Designing a minibinder against IscR

The target is the bacterial HTH-type transcriptional regulator IscR.

Target sequence: MARLIHMSEAASLALHGALLLASPEGRRWTVRELAKEVAASEAHFYKVIQRLAHQGLVRSIRGPGGGVELTRPPETISFLEIYEAVEGPLSPAGCLLGRPSCPVPGCCFDGLLEAASAQIEDYLAHTTLGEYWRRSEGQGGGPGGPGTAEPG

Starting minibinder sequence: GSEIERELAEMKAFAEEDKEDLRELYEETGSLEKAMDIFAEELKAFGIDFDELLENPEGRRRVLEILSDVLNQ

In silico complex, binder last:
């Protein structure tokens, strides 16, 4: 069955891990420390880090203890790049029946799926790790501080 | 002791998550022991160090058994 958008645990871990790596404090992180912060098993989180490394978004730090770092300035790395490193290319919403063409004339969703998908893609493509932190500091808090969005 | 068992369980968890890449390493090297050493070095590069376990001859043998079992799933 086709989905509006897939946001796996791996994509969530990748985004949160990348945001920790992009923190203005600039501390060194190991995979074990990051996995602990995002409450994931080390083995599962390591695989997420490998996917990011394969796409050139992170690299290991040589030397005692090792570590992980971003390969580019945080202001140049979009949320979309992080998402696609673990999920593959973001797919636009299609027919939920998963068919090449709909068996009825028109679509019962009347363009809603396309509009919602476009909004999500636009946000991910235009939000960088650096912009996120600058925005959060201007509001007096990190991710998840007081905001307009509420859990529904 | 129980420290070795904990490390073996951790190594198994990493191998299970990375099974497909581990299989490719095995096929490319032709040696499970070489694949294990490369795998351990990749983990170490990201701060996951199993050197003490793998310097122990019993630990090394048991890790090879774990990797063989994982690849036969």
């Amino acid at each position: 069955m086709a989905r509006l958008i897939h946001m796996s645990e791996a994509a969530s871990l990748a985004l949160h891990g990348a945001l920790l790596l992009a923190s203005p404090e600039g501390r060194r992180w190991t995979v074990r420390e990051l996995a602990k912060e995002v409450a994931a098993s080390e083995a599962h989180f390591y695989k997420v880090i490998q996917r990011l490394a394969h796409q050139g978004l992170v690299r290991s730090i040589r030397g005692p203890g090792g570590g992980v770092e971003l390969t580019r300035p945080p202001e140049t790395i979009s949320f979309l790049e992080i998402y696609e490193a673990v999920e593959g290319p973001l797919s636009p919403a299609g027919c939920l029946l998963g068919r090449p063409s709909c068996p009825v004339p028109g679509c019962c969703f009347d363009g809603l799926l396309e509009a919602a998908s476009a909004q999500i893609e636009d946000y991910l493509a235009h939000t960088t790790l650096g912009e996120y932190w600058r925005r959060s500091e201007g509001q007096g808090g990190g991710p998840g501080g007081p905001g307009t969005a509420e859990p529904g | 002791g129980s420290e070795i068992e904990r490390e073996l369980a951790e190594m198994k968890a990493f191998a299970e998550e990375d099974k497909e890449d581990l299989r490719e390493l095995y096929e490319e090297t032709g040696s499970l022991e070489k694949a294990m050493d490369i795998f351990a070095e990749e983990l170490k590069a990201f701060g996951i160090d199993f050197d003490e376990l793998l310097e122990n001859p019993e630990g090394r043998r048991r890790v090879l058994e774990i990797l063989s079992d994982v690849l036969n799933q």

All structures and binding effects described here are computed predictions, not measurements.

1. The predicted interaction between the target and the F14L/D18E/F46M mutant suffers greatly. In the starting binder, Phe14 on helix 1 packs against target Glu42, Ala43 and Tyr46, and Asp18 forms a salt bridge with target Lys47. On helix 2, binder Phe46 lies against a largely hydrophobic patch made of target Val31, Tyr46, Ile49, Ser60 and Val68. The mutant has no reliable bound structure. Losing both aromatic rings is a plausible cause, although the substitutions cannot be judged separately. The starting sequence remains the working design.

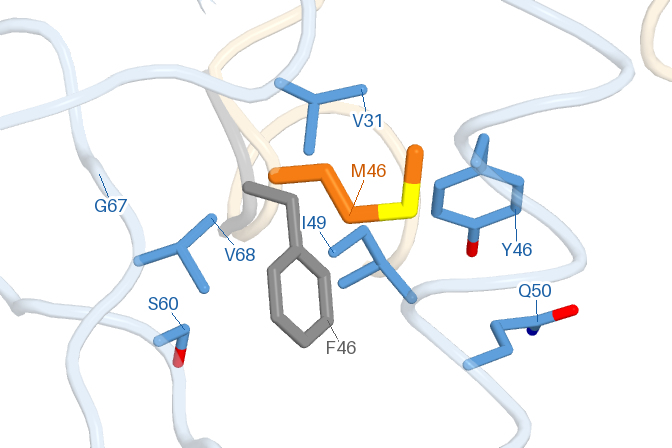
F46M overlaid on the earlier pose near target Val31, Tyr46, Ile49 and Val68, with the old side chain gray, the new one orange and target residues blue. In every panel, a dashed line is a polar contact in that particular model; the description keeps to bonds found in a majority of the models.

2. Under the D18N/A45R/F46W mutant, interaction with the target is predicted to be favoured. Binder Asn18 gives up the salt bridge and packs against target Tyr46. Position 45, where alanine only grazed the target, now forms a backbone-to-backbone hydrogen bond with target Gly67. Binder Trp46 makes a similar bond with target Val31, keeps the hydrophobic patch covered, and extends to Gln50, Ala53, Val58 and Arg59. Broader packing and backbone pairing may both contribute. All three substitutions enter the working design.

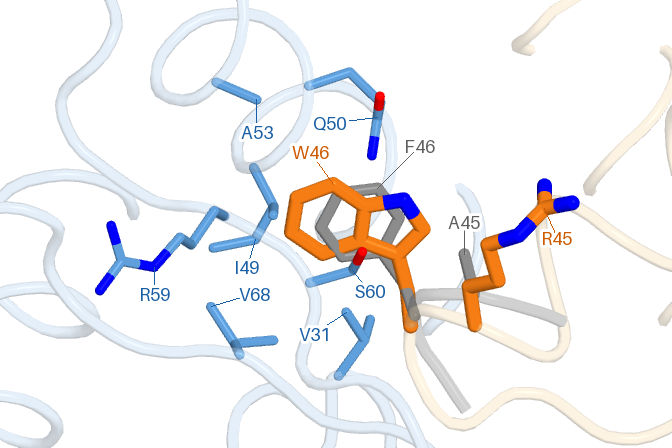
F46W and A45R with target Val31, Ile49, Gln50, Ala53, Arg59, Ser60 and Val68.

3. Carrying E42L/R45H/I48D, the binder is expected to interact far more weakly than the working design. Previously, binder Glu42 brushed target Tyr46 and Gln50, Arg45 bonded to target Gly67, and Ile48, in the loop after helix 2, packed against target Val31 and Tyr46. No dependable complex emerges for the mutant. Putting a carboxylate on that nonpolar surface may be costly, but the other changes could also be responsible. The mutant is discarded.

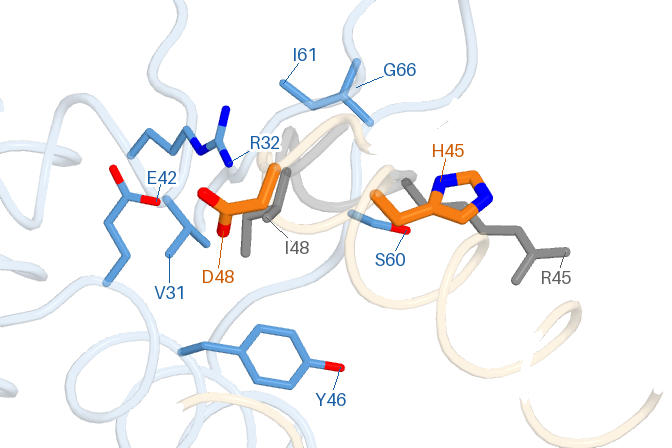
R45H and I48D overlaid on the earlier pose near target Val31, Arg32, Tyr46 and Ser60.

4. The computed interaction between the target and the W46F mutant is essentially unaffected. Phenylalanine loses the reach to target Gln50, Ala53 and Val58, yet retains the central packing and the backbone hydrogen bond to Val31. The outer contacts of tryptophan therefore seem to add little, and the hydrogen bond does not require an indole side chain. The working design keeps Trp46.

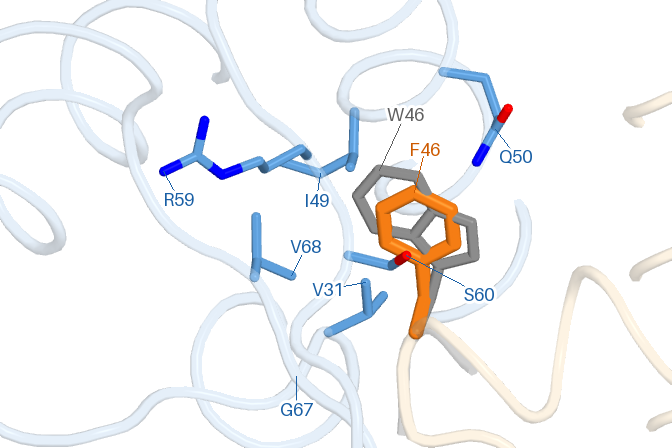
W46F with target Val31, Ile49, Gln50, Arg59, Ser60 and Val68.

5. Under the N18W/R45V/D49W mutant, interaction with the target is predicted to be strongly disfavoured. In the working design, binder Asn18 rests on target Tyr46, Arg45 pairs with the Gly67 backbone, and loop residue Asp49 scarcely reaches target Arg32. The mutant cannot be placed with confidence. Tryptophan may crowd position 18, and β-branched valine may disturb the end of helix 2, but neither effect is isolated. Nothing is carried forward.

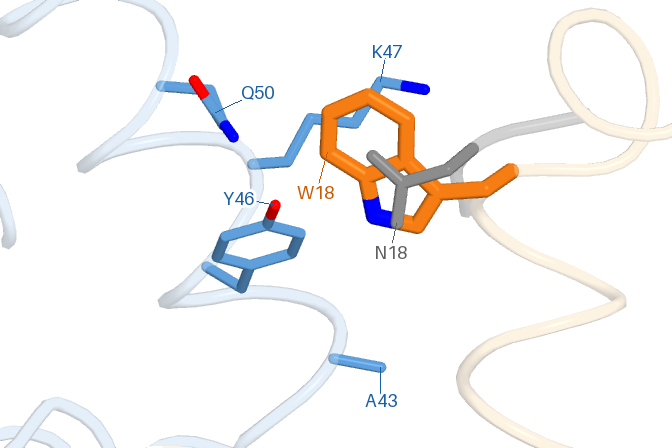
N18W with target Ala43, Tyr46, Lys47 and Gln50.

6. Carrying E17K/L43Q/I48V, the binder forms a modelled interaction much weaker than that of the working design. Before the change, binder Glu17 packs against target Ala43 and His44, Leu43 against target Tyr46, and Ile48 against Val31 and Tyr46. Afterwards there is no credible binding mode. Lysine brings positive charge toward target Lys47, and glutamine makes a hydrophobic contact polar, so there is more than one possible cause. The working design stands.

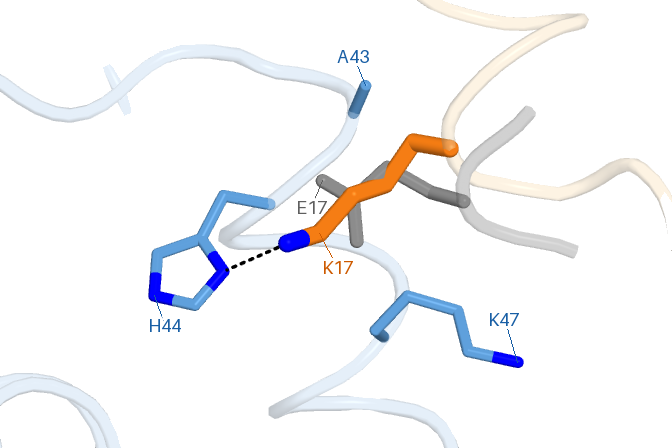
E17K with target Ala43, His44 and Lys47.

7. The predicted interaction between the target and the F50M mutant suffers. Binder Phe50, in the loop, has only a glancing contact with target Arg32, and methionine makes no lasting contact at all. So small a change at the interface hardly explains the result; the ring may instead support the binder's own fold. Phe50 is retained.

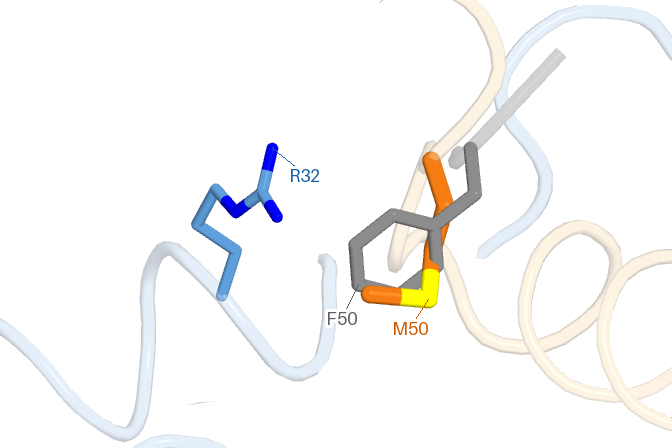
F50M with target Arg32.

8. Under the I48V mutant, interaction with the target is expected to be favoured. Binder Ile48 packs against target Val31 and Tyr46, whereas valine packs against Val31 and Arg32. Valine remains hydrophobic and β-branched but is one carbon smaller, which may let the loop settle more comfortably. This result also suggests that the loss in mutant 6 came from E17K, L43Q or their combination with it. Val48 joins the working design.

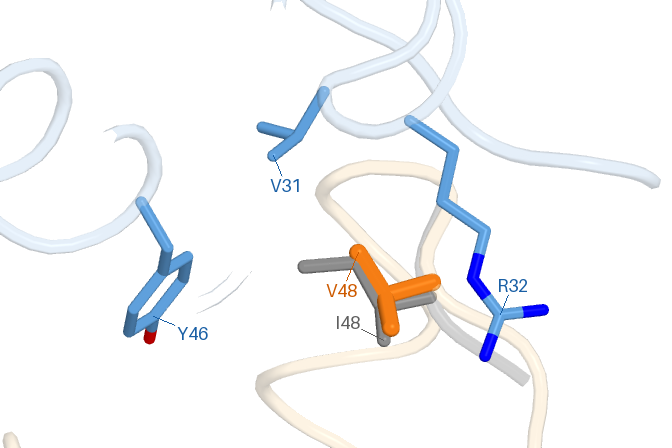
I48V with target Val31, Arg32 and Tyr46.

9. Carrying K12R/E42N/W46F, the binder is predicted to interact more strongly than the working design. Binder position 12 makes no persistent target contact as either lysine or arginine. Where binder Glu42 merely brushed target Tyr46 and Gln50, Asn42 hydrogen-bonds to both, as suits an amide that can donate and accept. Binder Phe46 keeps the backbone bond to target Val31 and restores packing on that residue, which Trp46 lacks in the Val48 design, while giving up the outer contacts.

Elsewhere, binder Glu17 gains a hydrogen bond to target His44, and Asn18 gains packing against Lys47. Since W46F was neutral in mutant 4, Asn42 is an attractive explanation, though it is never tested alone. All three substitutions are adopted.

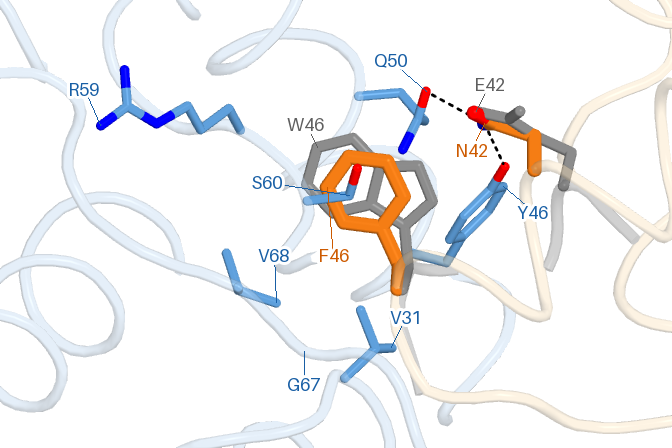
W46F and E42N with target Val31, Tyr46, Gln50, Arg59, Ser60 and Val68.

10. The modelled interaction between the target and the L43E mutant suffers severely. Binder Leu43, on helix 2, packs against the ring of target Tyr46, and with glutamate there is no trustworthy complex. This single substitution shows how sensitive the position is. The likely reason is that a charged group would have to shed water to occupy a nonpolar site, and leucine may also help hold the binder's helices together. Leu43 stays.

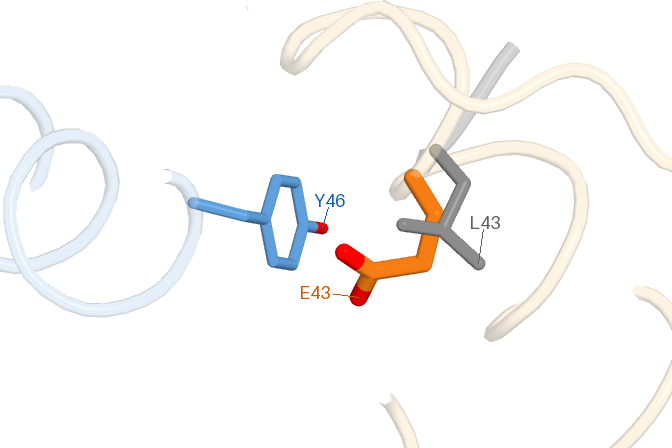
L43E overlaid on the earlier pose beside target Tyr46.

11. Under the E10W/E17S/R45Q mutant, interaction with the target is computed to be heavily disfavoured. Binder Glu10, on helix 1, forms a salt bridge with target Arg32, although it also lies near the like charge of target Glu42. Binder Glu17 engages Ala43 and His44, and Arg45 bonds to Gly67. The mutant yields no convincing arrangement. Tryptophan cannot form the salt bridge and serine may be too short to reach His44, so the cost is possibly shared. The working design is unchanged.

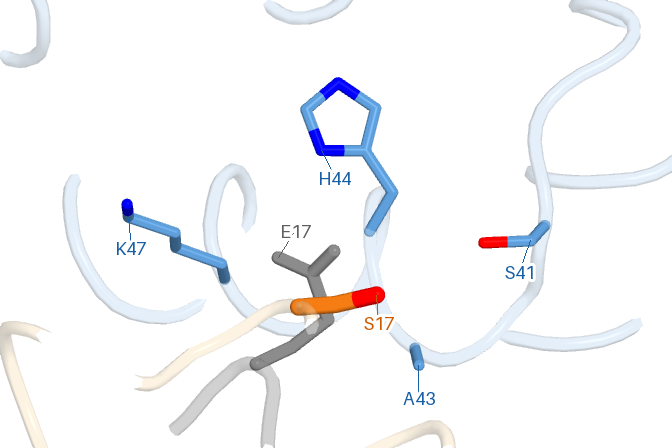
E17S with target Ser41, Ala43, His44 and Lys47.

12. Carrying N18I/L43M/R45V, the binder is expected to interact much more weakly than the working design. Binder Asn18 and Leu43 both contact target Tyr46, with Asn18 also against Lys47, and Arg45 pairs with Gly67. No reliable structure shows what replaces these contacts. Methionine preserves hydrophobicity at position 43 but changes its shape, while isoleucine and valine both introduce β-branching into helices. Any of these could matter, and none is kept.

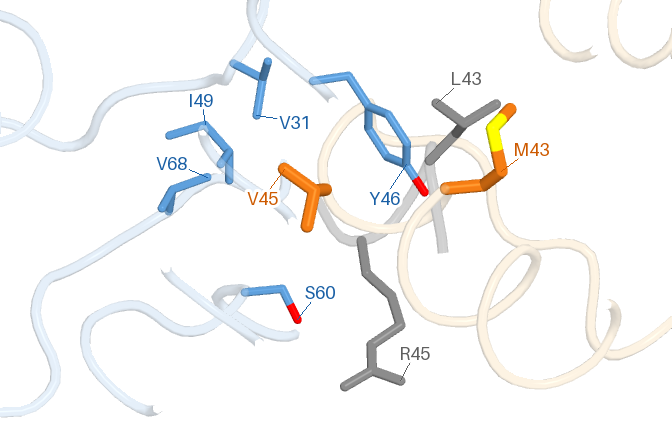
R45V and L43M with target Val31, Tyr46, Ile49, Ser60 and Val68.

13. The predicted interaction between the target and the A13R/L43K/F46L mutant suffers greatly. Binder Ala13, on helix 1, only grazes target Ala43, but Leu43 and Phe46 are central to the hydrophobic contact around target Tyr46. The mutant's placement is uncertain. Lysine probably meets the same difficulty as glutamate at position 43, and leucine may cover the patch less well than a flat ring. The mutant is set aside.

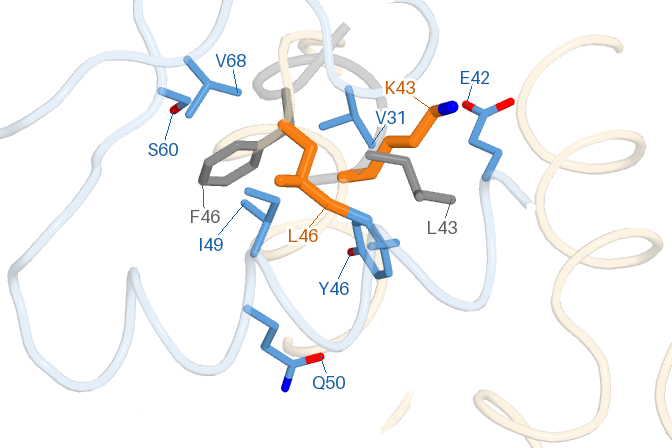
F46L and L43K with target Val31, Tyr46, Ile49, Ser60 and Val68.

14. Under the E17Q/R45Q/F46L mutant, interaction with the target is expected to be sharply disfavoured. The substitutions replace the binder residues that hydrogen-bond to target His44, Gly67 and Val31, respectively, and no dependable complex results. Backbone bonds could in principle survive, but side chains help to position the backbone. F46L again accompanies a large loss, this time with Leu43 intact, which supports a preference for an aromatic ring without proving it. The working design is retained.

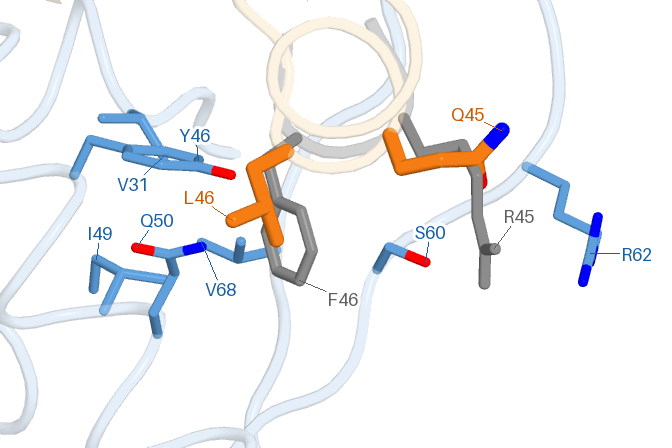
F46L and R45Q with target Val31, Tyr46, Ile49, Ser60, Arg62 and Val68.

15. Carrying A13H/D21N/G47N, the binder forms a computed interaction far weaker than that of the working design. Binder Ala13 lies lightly against target Ala43. Asp21, which formed a salt bridge with target Lys47 in the starting design, now just reaches His54. Binder Gly47, in the loop, skims target Thr30, Arg32 and Gly65 to Gly67. These faint contacts do not explain why the mutant lacks a credible binding mode, though larger side chains may not fit at positions 13 and 47. No substitution is adopted.

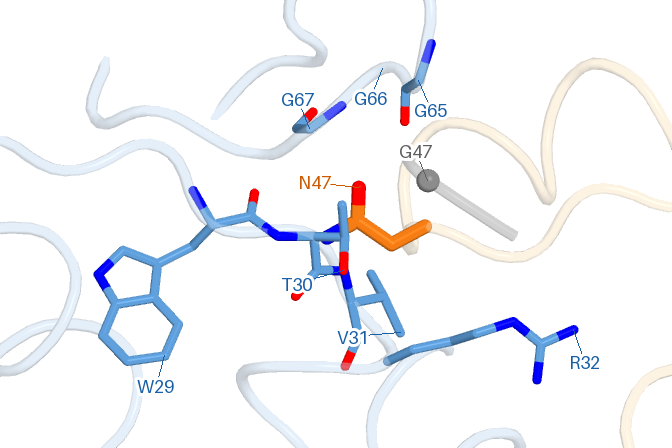
G47N overlaid on the earlier pose near target Thr30, Arg32, Gly65, Gly66 and Gly67.

16. The predicted interaction between the target and the F14W/D21Y/V48A mutant suffers heavily. In the working design, binder Phe14 packs against target Glu42, Ala43 and Tyr46, Asp21 is peripheral, and Val48 packs against Val31 and Arg32. The mutant has no well-defined complex. Tryptophan may overfill the site at position 14, while alanine may leave a gap at position 48; the contribution of tyrosine is unknown. The working design is kept.

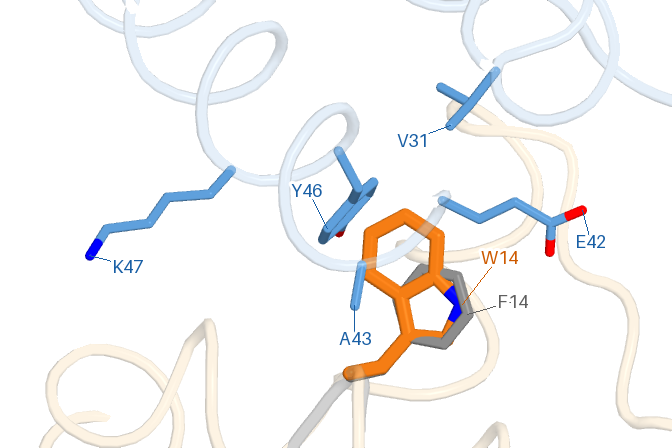
F14W overlaid on the earlier pose near target Glu42, Ala43, Tyr46 and Lys47.

The best design overall is mutant 9, which differs from the start by K12R/D18N/E42N/A45R/I48V. Its interface is modelled with confidence, and its predicted binding is far better than that of the starting design.

Final sequence: GSEIERELAEMRAFAEENKEDLRELYEETGSLEKAMDIFAENLKRFGVDFDELLENPEGRRRVLEILSDVLNQ

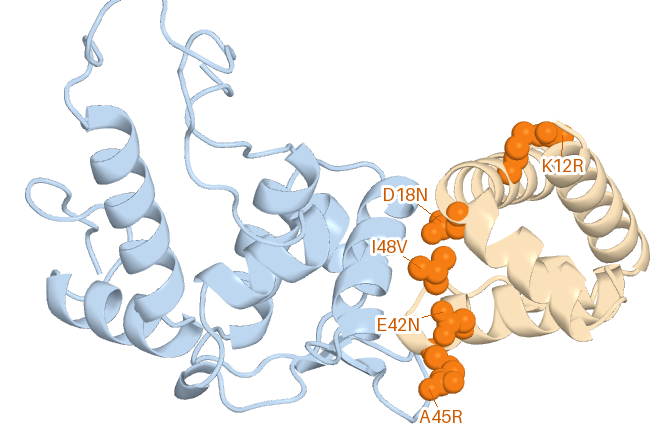
The final complex, with the target pale blue, the binder pale orange and side chains that differ from the start shown as orange spheres.

For this target, the predictions favour a hydrophobic centre built around target Val31 and Tyr46. Binder position 46 suits an aromatic ring, either phenylalanine or tryptophan, that also covers target Ile49, Ser60 and Val68. Binder Leu43 and Phe14 pack against target Tyr46, and valine is preferred to isoleucine at binder position 48.

Around this centre, the favoured design has polar contacts: binder Glu10 with target Arg32, Glu17 with His44, and Asn42 with Tyr46 and Gln50. Binder Asn18 packs against target Tyr46 and Lys47, while the backbones of binder Arg45 and Phe46 pair with target Gly67 and Val31.

The clearest things to avoid are a carboxylate at binder position 43 and methionine in place of Phe50. On weaker evidence, drawn from combined substitutions, the predictions also discourage non-aromatic residues at binder position 46, a charge or alanine at 48, added bulk at 13, 18 or 47, and replacement of Phe14, Glu17 or Arg45.